# Mutating a nanobody against plasmid maintenance system killer

The target is plasmid maintenance system killer, from Alphaproteobacteria.

Target sequence: MREFQSFDRQGWKRLEILDAAMSLADLAGLPSNRLEALKGDRAGQYSVRINQQWRICFEWAASARGPSHVEIVDYH

Starting nanobody, numbered sequentially rather than by an antibody scheme: EVQLVESGGGLVQAGESLRLSCAASGSIANANIIGWYRQPPGKQREGVAAIVRSGTLVYAESVKGRFAISKANAKNTVYLQMNSLRPEDTAVYYCSVMIGSSHYWGQGTQVTVSS

All structures and binding changes described here are computed predictions, not laboratory measurements.

## Step 1: R53I and S54L

Q: What happens when R53I and S54L make two neighbouring CDR2 residues hydrophobic?

A: The pair is predicted to weaken binding greatly, so the starting design remains the template, the best design so far. In it, binder R53 and S54 both hydrogen-bond to target D19 through their backbones, and the serine hydroxyl bonds to it too. The variant has no reliable bound structure. Surrounding a carboxylate with hydrophobic groups may be costly, but neither mutation can be blamed alone.

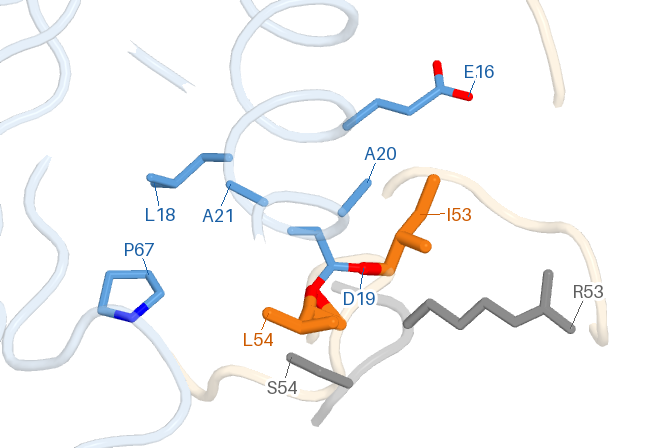
R53I and S54L near target E16, L18, D19, A20, A21 and P67, with old side chains gray, new ones orange and target residues blue. These views use one predicted model apiece and draw its polar contacts as dashes; the description keeps to bonds found in a majority of the models.

## Step 2: I33V and H103V

Q: How does the binder fare with two new valines, I33V in CDR1 and H103V in CDR3?

A: Together they are predicted to strengthen binding, and both enter the template. Binder V33 rests against target W12, L15 and E16, as the isoleucine does. Binder H103 leans on target W12, whereas V103 only grazes it and target R9. Elsewhere, binder M98 gains contact with target K13, and binder W105 with target D8. Smaller side chains may let the binder settle against this target helix, though the credit cannot be divided.

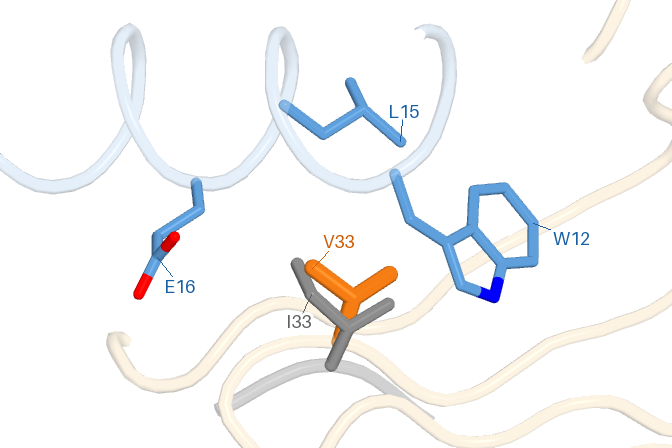
I33V beside target W12, L15 and E16.

## Step 3: A50G and Y59T

Q: What comes of shrinking two CDR2 residues with A50G and Y59T?

A: Binding is predicted to weaken, and the template stands. The methyl group of binder A50 sits against target W12, which glycine hardly reaches. Binder T59 keeps the tyrosine's backbone hydrogen bonds to target V70 and I72. The missing methyl is a plausible cause, but this step does not isolate it.

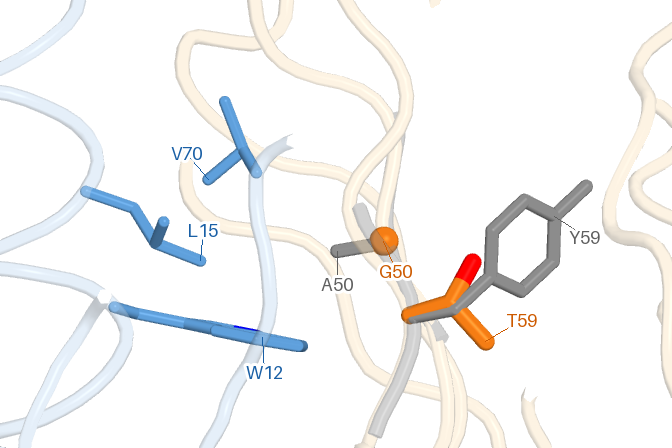
A50G and Y59T with target W12, L15 and V70.

## Step 4: V52L and M98Y

Q: What is the effect of larger side chains, V52L in CDR2 and M98Y in CDR3?

A: Predicted binding is essentially unchanged, and neither mutation is kept. Binder L52 retains the valine's contact with target D19 and also reaches target L15. Binder Y98 touches target W12 and K13, like the methionine, and adds packing and a hydrogen bond with target E16. Extra contacts need not bring a net gain.

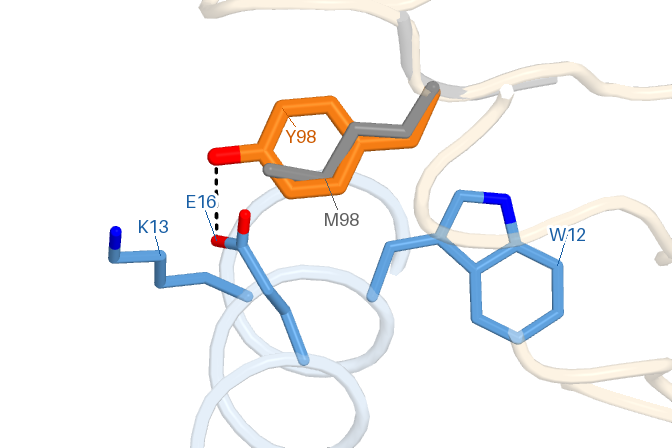
M98Y next to target W12, K13 and E16.

## Step 5: V33S

Q: How does a small polar residue, V33S, perform in CDR1?

A: It is predicted to weaken binding sharply, and the template keeps its valine. Binder V33 nestles among target W12, L15 and E16, while the serine variant cannot be placed on the target with confidence. A hydroxyl is probably a poor substitute for hydrocarbon against tryptophan and leucine.

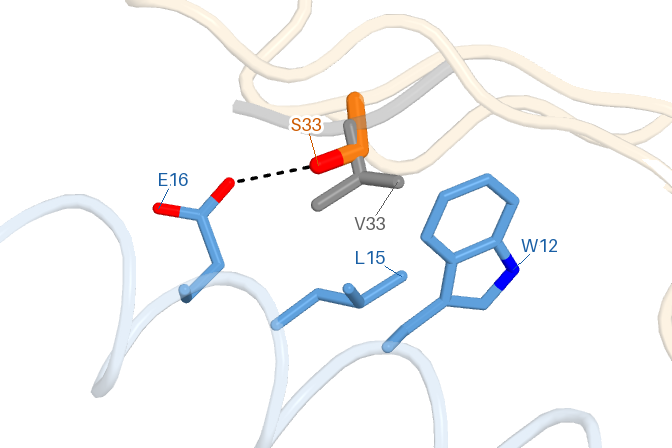
V33S alongside target W12, L15 and E16.

## Step 6: S96F

Q: What follows when S96F puts an aromatic ring in CDR3?

A: Predicted binding weakens greatly, so the mutation is dropped. Binder S96 both touches and hydrogen-bonds to target W12. Phenylalanine keeps the contact without the bond, and binder M98 loses its contact with target K13. That second loss suggests the ring's bulk disturbs the surrounding fit.

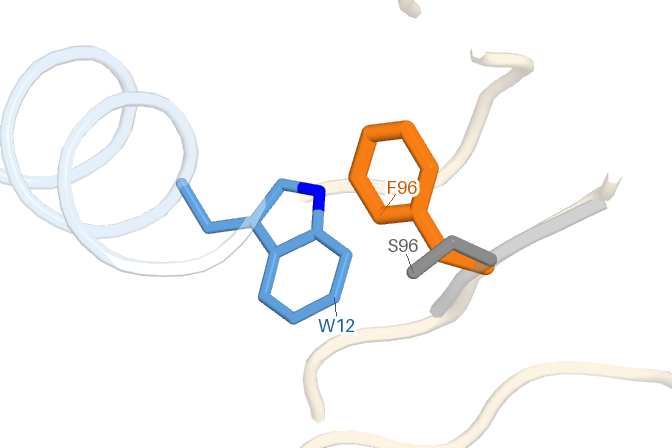
S96F with target W12.

## Step 7: G35L and S54T

Q: What do G35L in CDR1 and S54T in CDR2 do together?

A: They are predicted to weaken binding severely, and neither is retained. In the template, binder G35 just brushes target W12, and binder S54 hydrogen-bonds to target D19. No dependable complex emerges for the variant. Leucine may crowd the tryptophan, or threonine's branch may disturb the bonds to the aspartate; the two effects cannot be separated.

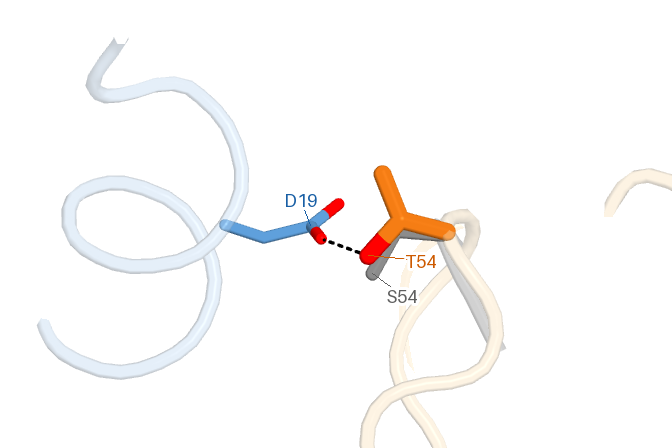
S54T beside target D19.

## Step 8: V52K

Q: How does the positive charge of V52K in CDR2 affect binding?

A: V52K is predicted to weaken binding greatly, leaving the template as it is. Binder V52 lies against target D19, so a salt bridge might seem possible, yet the lysine variant finds no convincing placement. With target L15 close by, the site probably suits a nonpolar side chain better than a charge that must shed water.

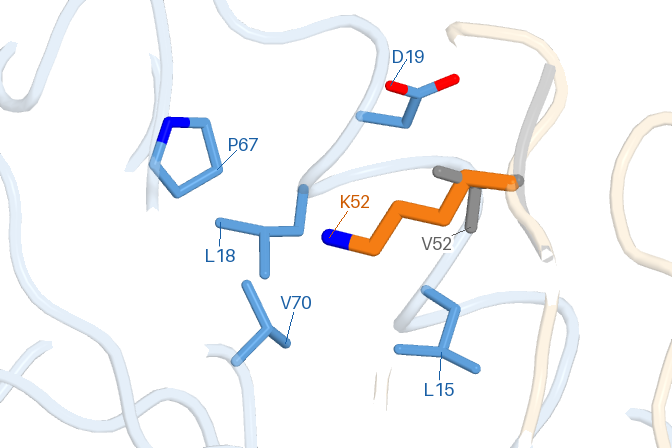
V52K, laid onto the earlier design's pose, with target L15, L18, D19, P67 and V70.

## Step 9: V52H

Q: What does V52H do at the same position?

A: Much weaker binding is predicted, and valine stays. The valine's contact with target D19 gives way to an arrangement too uncertain to read. Histidine is often uncharged, so polarity or its rigid ring may be enough to spoil the fit.

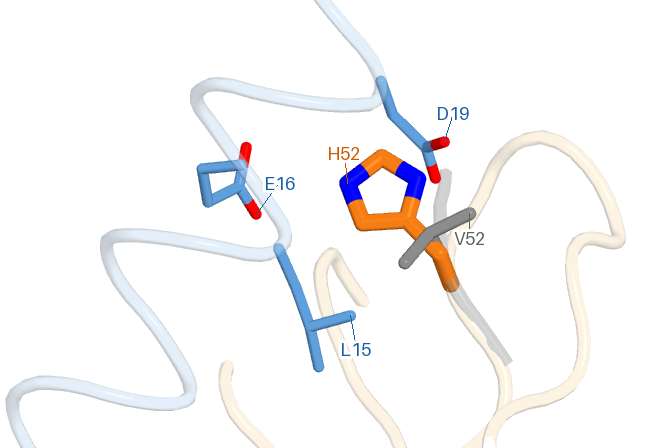
V52H near target L15, E16 and D19.

## Step 10: S54R

Q: What happens when S54R brings a long, basic side chain into CDR2?

A: Predicted binding holds about level, and the template keeps serine. Binder R54 preserves the backbone hydrogen bond to target D19. In place of the serine's side-chain bond, it lies along that aspartate and hydrogen-bonds to the backbone of target D19, A21 and R65. There appears to be room here, and the new bonds may offset the lost one.

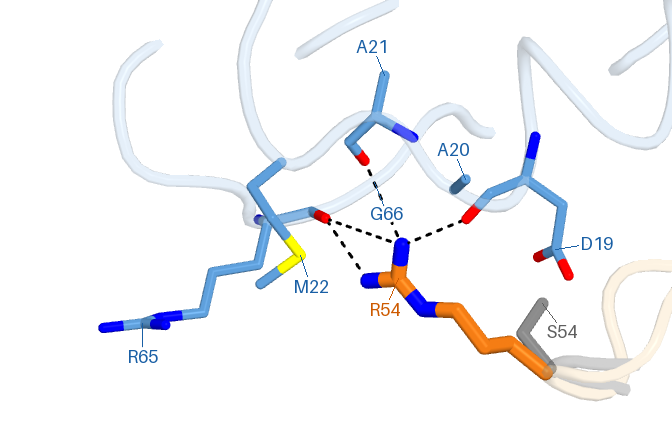
S54R among target D19, A20, A21, M22, R65 and G66.

## Step 11: Y59I

Q: What is the result of Y59I, an aromatic-to-aliphatic swap in CDR2?

A: Y59I is predicted to strengthen binding and joins the template. Tyrosine and isoleucine make the same backbone-to-backbone hydrogen bonds with target V70 and I72, so the contacts do not explain the gain. One possibility is that isoleucine, which favors extended conformations, steadies this strand-like pairing.

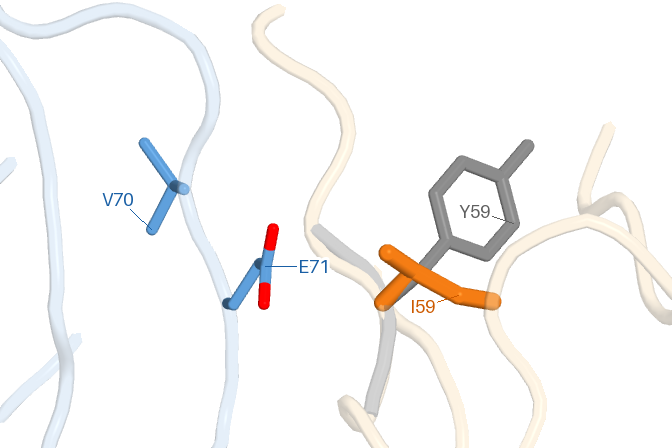
Y59I next to target V70 and E71.

## Step 12: S96V

Q: How does the binder respond to S96V, a small hydrophobic replacement in CDR3?

A: Little change in binding is predicted, and the mutation is not carried forward. Binder V96 still touches target W12 but lacks the serine's hydrogen bond, and binder Y37 loses contact with target F7. The bond therefore looks dispensable, which points to size as the likelier problem with S96F.

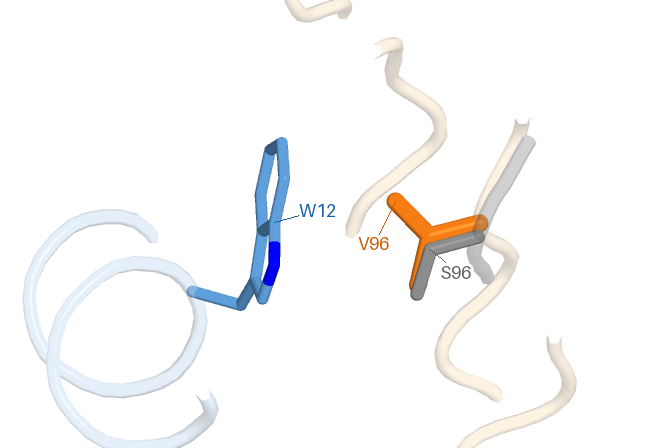
S96V beside target W12.

## Step 13: V33M and V58F

Q: What comes of enlarging two valines, with V33M in CDR1 and V58F in CDR2?

A: The combination is predicted to weaken binding sharply and is discarded. In the template, binder V33 fits against target W12, L15 and E16, and binder V58 against target L15, V70 and I72. The variant yields no trustworthy complex. Both replacements are hydrophobic, so excess bulk or unsuitable shape at either site is a reasonable guess.

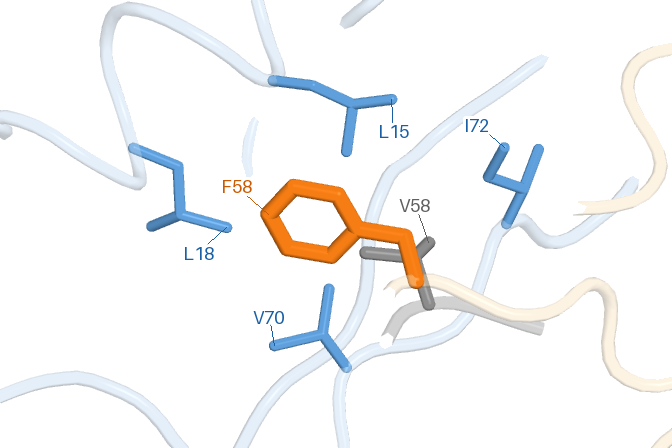
V58F with target L15, L18, V70 and I72.

## Step 14: V52M and I59V

Q: How do two nonpolar swaps in CDR2, V52M and I59V, turn out?

A: They leave predicted binding about the same, and the template is unchanged. Binder M52 adds target L15 to the valine's contact with target D19, as leucine does. Binder V59 maintains the backbone pairing with target V70 and I72. Both swaps seem tolerated, although opposing effects could cancel.

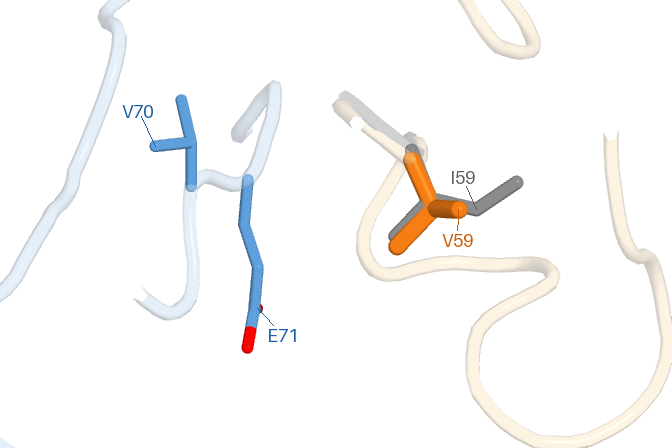
I59V near target V70 and E71.

## Step 15: A50I and T56Y

Q: What happens when A50I and T56Y add volume to CDR2?

A: Binding is predicted to weaken greatly, so neither is adopted. Binder A50 touches target W12, but I50 meets target L15 instead. Binder T56 only skims target P67 and V70, whereas Y56 presses against both and against target D19, hydrogen-bonding to that residue's backbone. Meanwhile, binder N32 loses its packing against target E16. One or both larger residues may shift the binder on the helix, outweighing the new contacts.

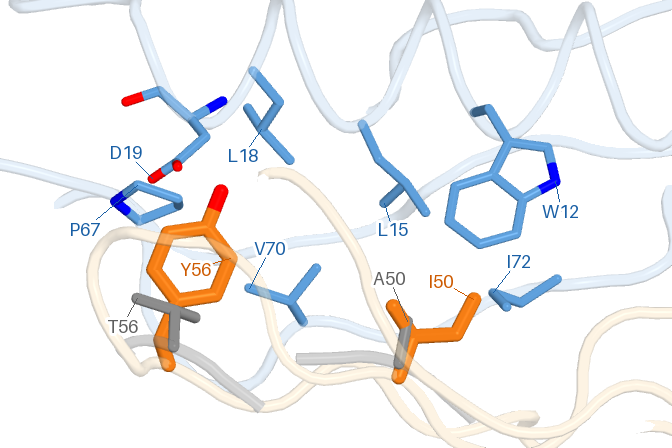
A50I and T56Y with target W12, L15, L18, D19, P67, V70 and I72.

## Step 16: S54D

Q: How does the negative charge of S54D in CDR2 affect binding?

A: It is predicted to weaken binding severely, and serine remains. Binder S54 hydrogen-bonds to target D19 through both backbone and side chain, while the aspartate variant has no credible docking. Repulsion between the carboxylates is a likely reason, consistent with arginine being tolerated here.

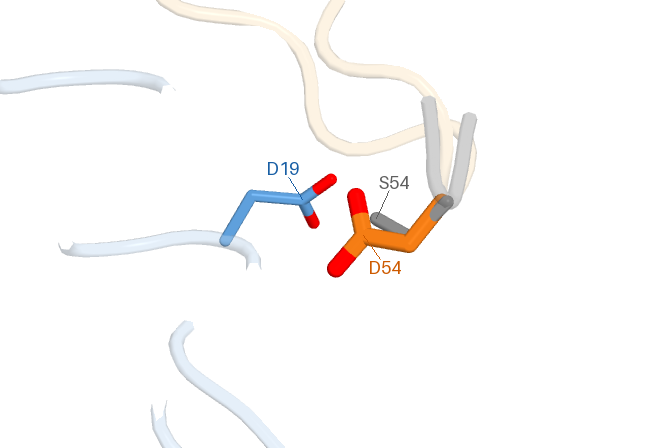
S54D, laid onto the earlier design's pose, with target D19.

## The resulting design

The best design overall is the template from step 11. It carries I33V, Y59I and H103V and is predicted to bind more strongly than the starting nanobody, with a confidently modelled interface.

Final sequence: EVQLVESGGGLVQAGESLRLSCAASGSIANANVIGWYRQPPGKQREGVAAIVRSGTLVIAESVKGRFAISKANAKNTVYLQMNSLRPEDTAVYYCSVMIGSSVYWGQGTQVTVSS

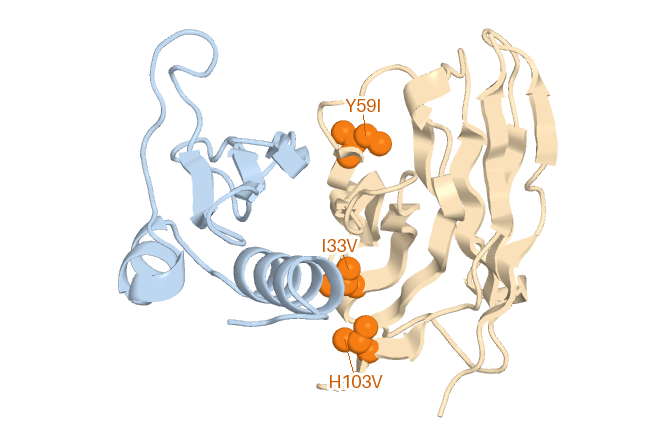
The whole final complex, with the target pale blue, the binder pale orange and side chains that differ from the start as orange spheres.

## What this target wants from a binder

The predictions favor compact side chains around target W12, which is contacted by binder V33, Y37, A50, S96 and M98. Binder position 33 suits a small branched hydrophobic residue and fares badly with serine, while position 96 accepts serine or valine but not phenylalanine. Valine at binder position 103 is supported only alongside I33V. Binder G35, A50, T56 and V58 are safest left alone, though that evidence comes entirely from paired mutations.

Near target D19, the predictions favor keeping the backbone hydrogen bonds from binder positions 53 and 54, with serine or arginine at 54 and no aspartate. Binder position 52 prefers a nonpolar residue: valine serves, leucine and methionine appear tolerated, and lysine and histidine are best avoided.

Along target V70 to I72, the modelled interface uses backbone pairing from binder I59 and E61, with isoleucine favored over tyrosine at 59. The binder's framework also supplies salt bridges that no step tests: R45 to target D8, E61 to target R42 and K64 to target E71. Across the site, the predictions favor a close fit over added bulk, even when a larger side chain makes more contacts.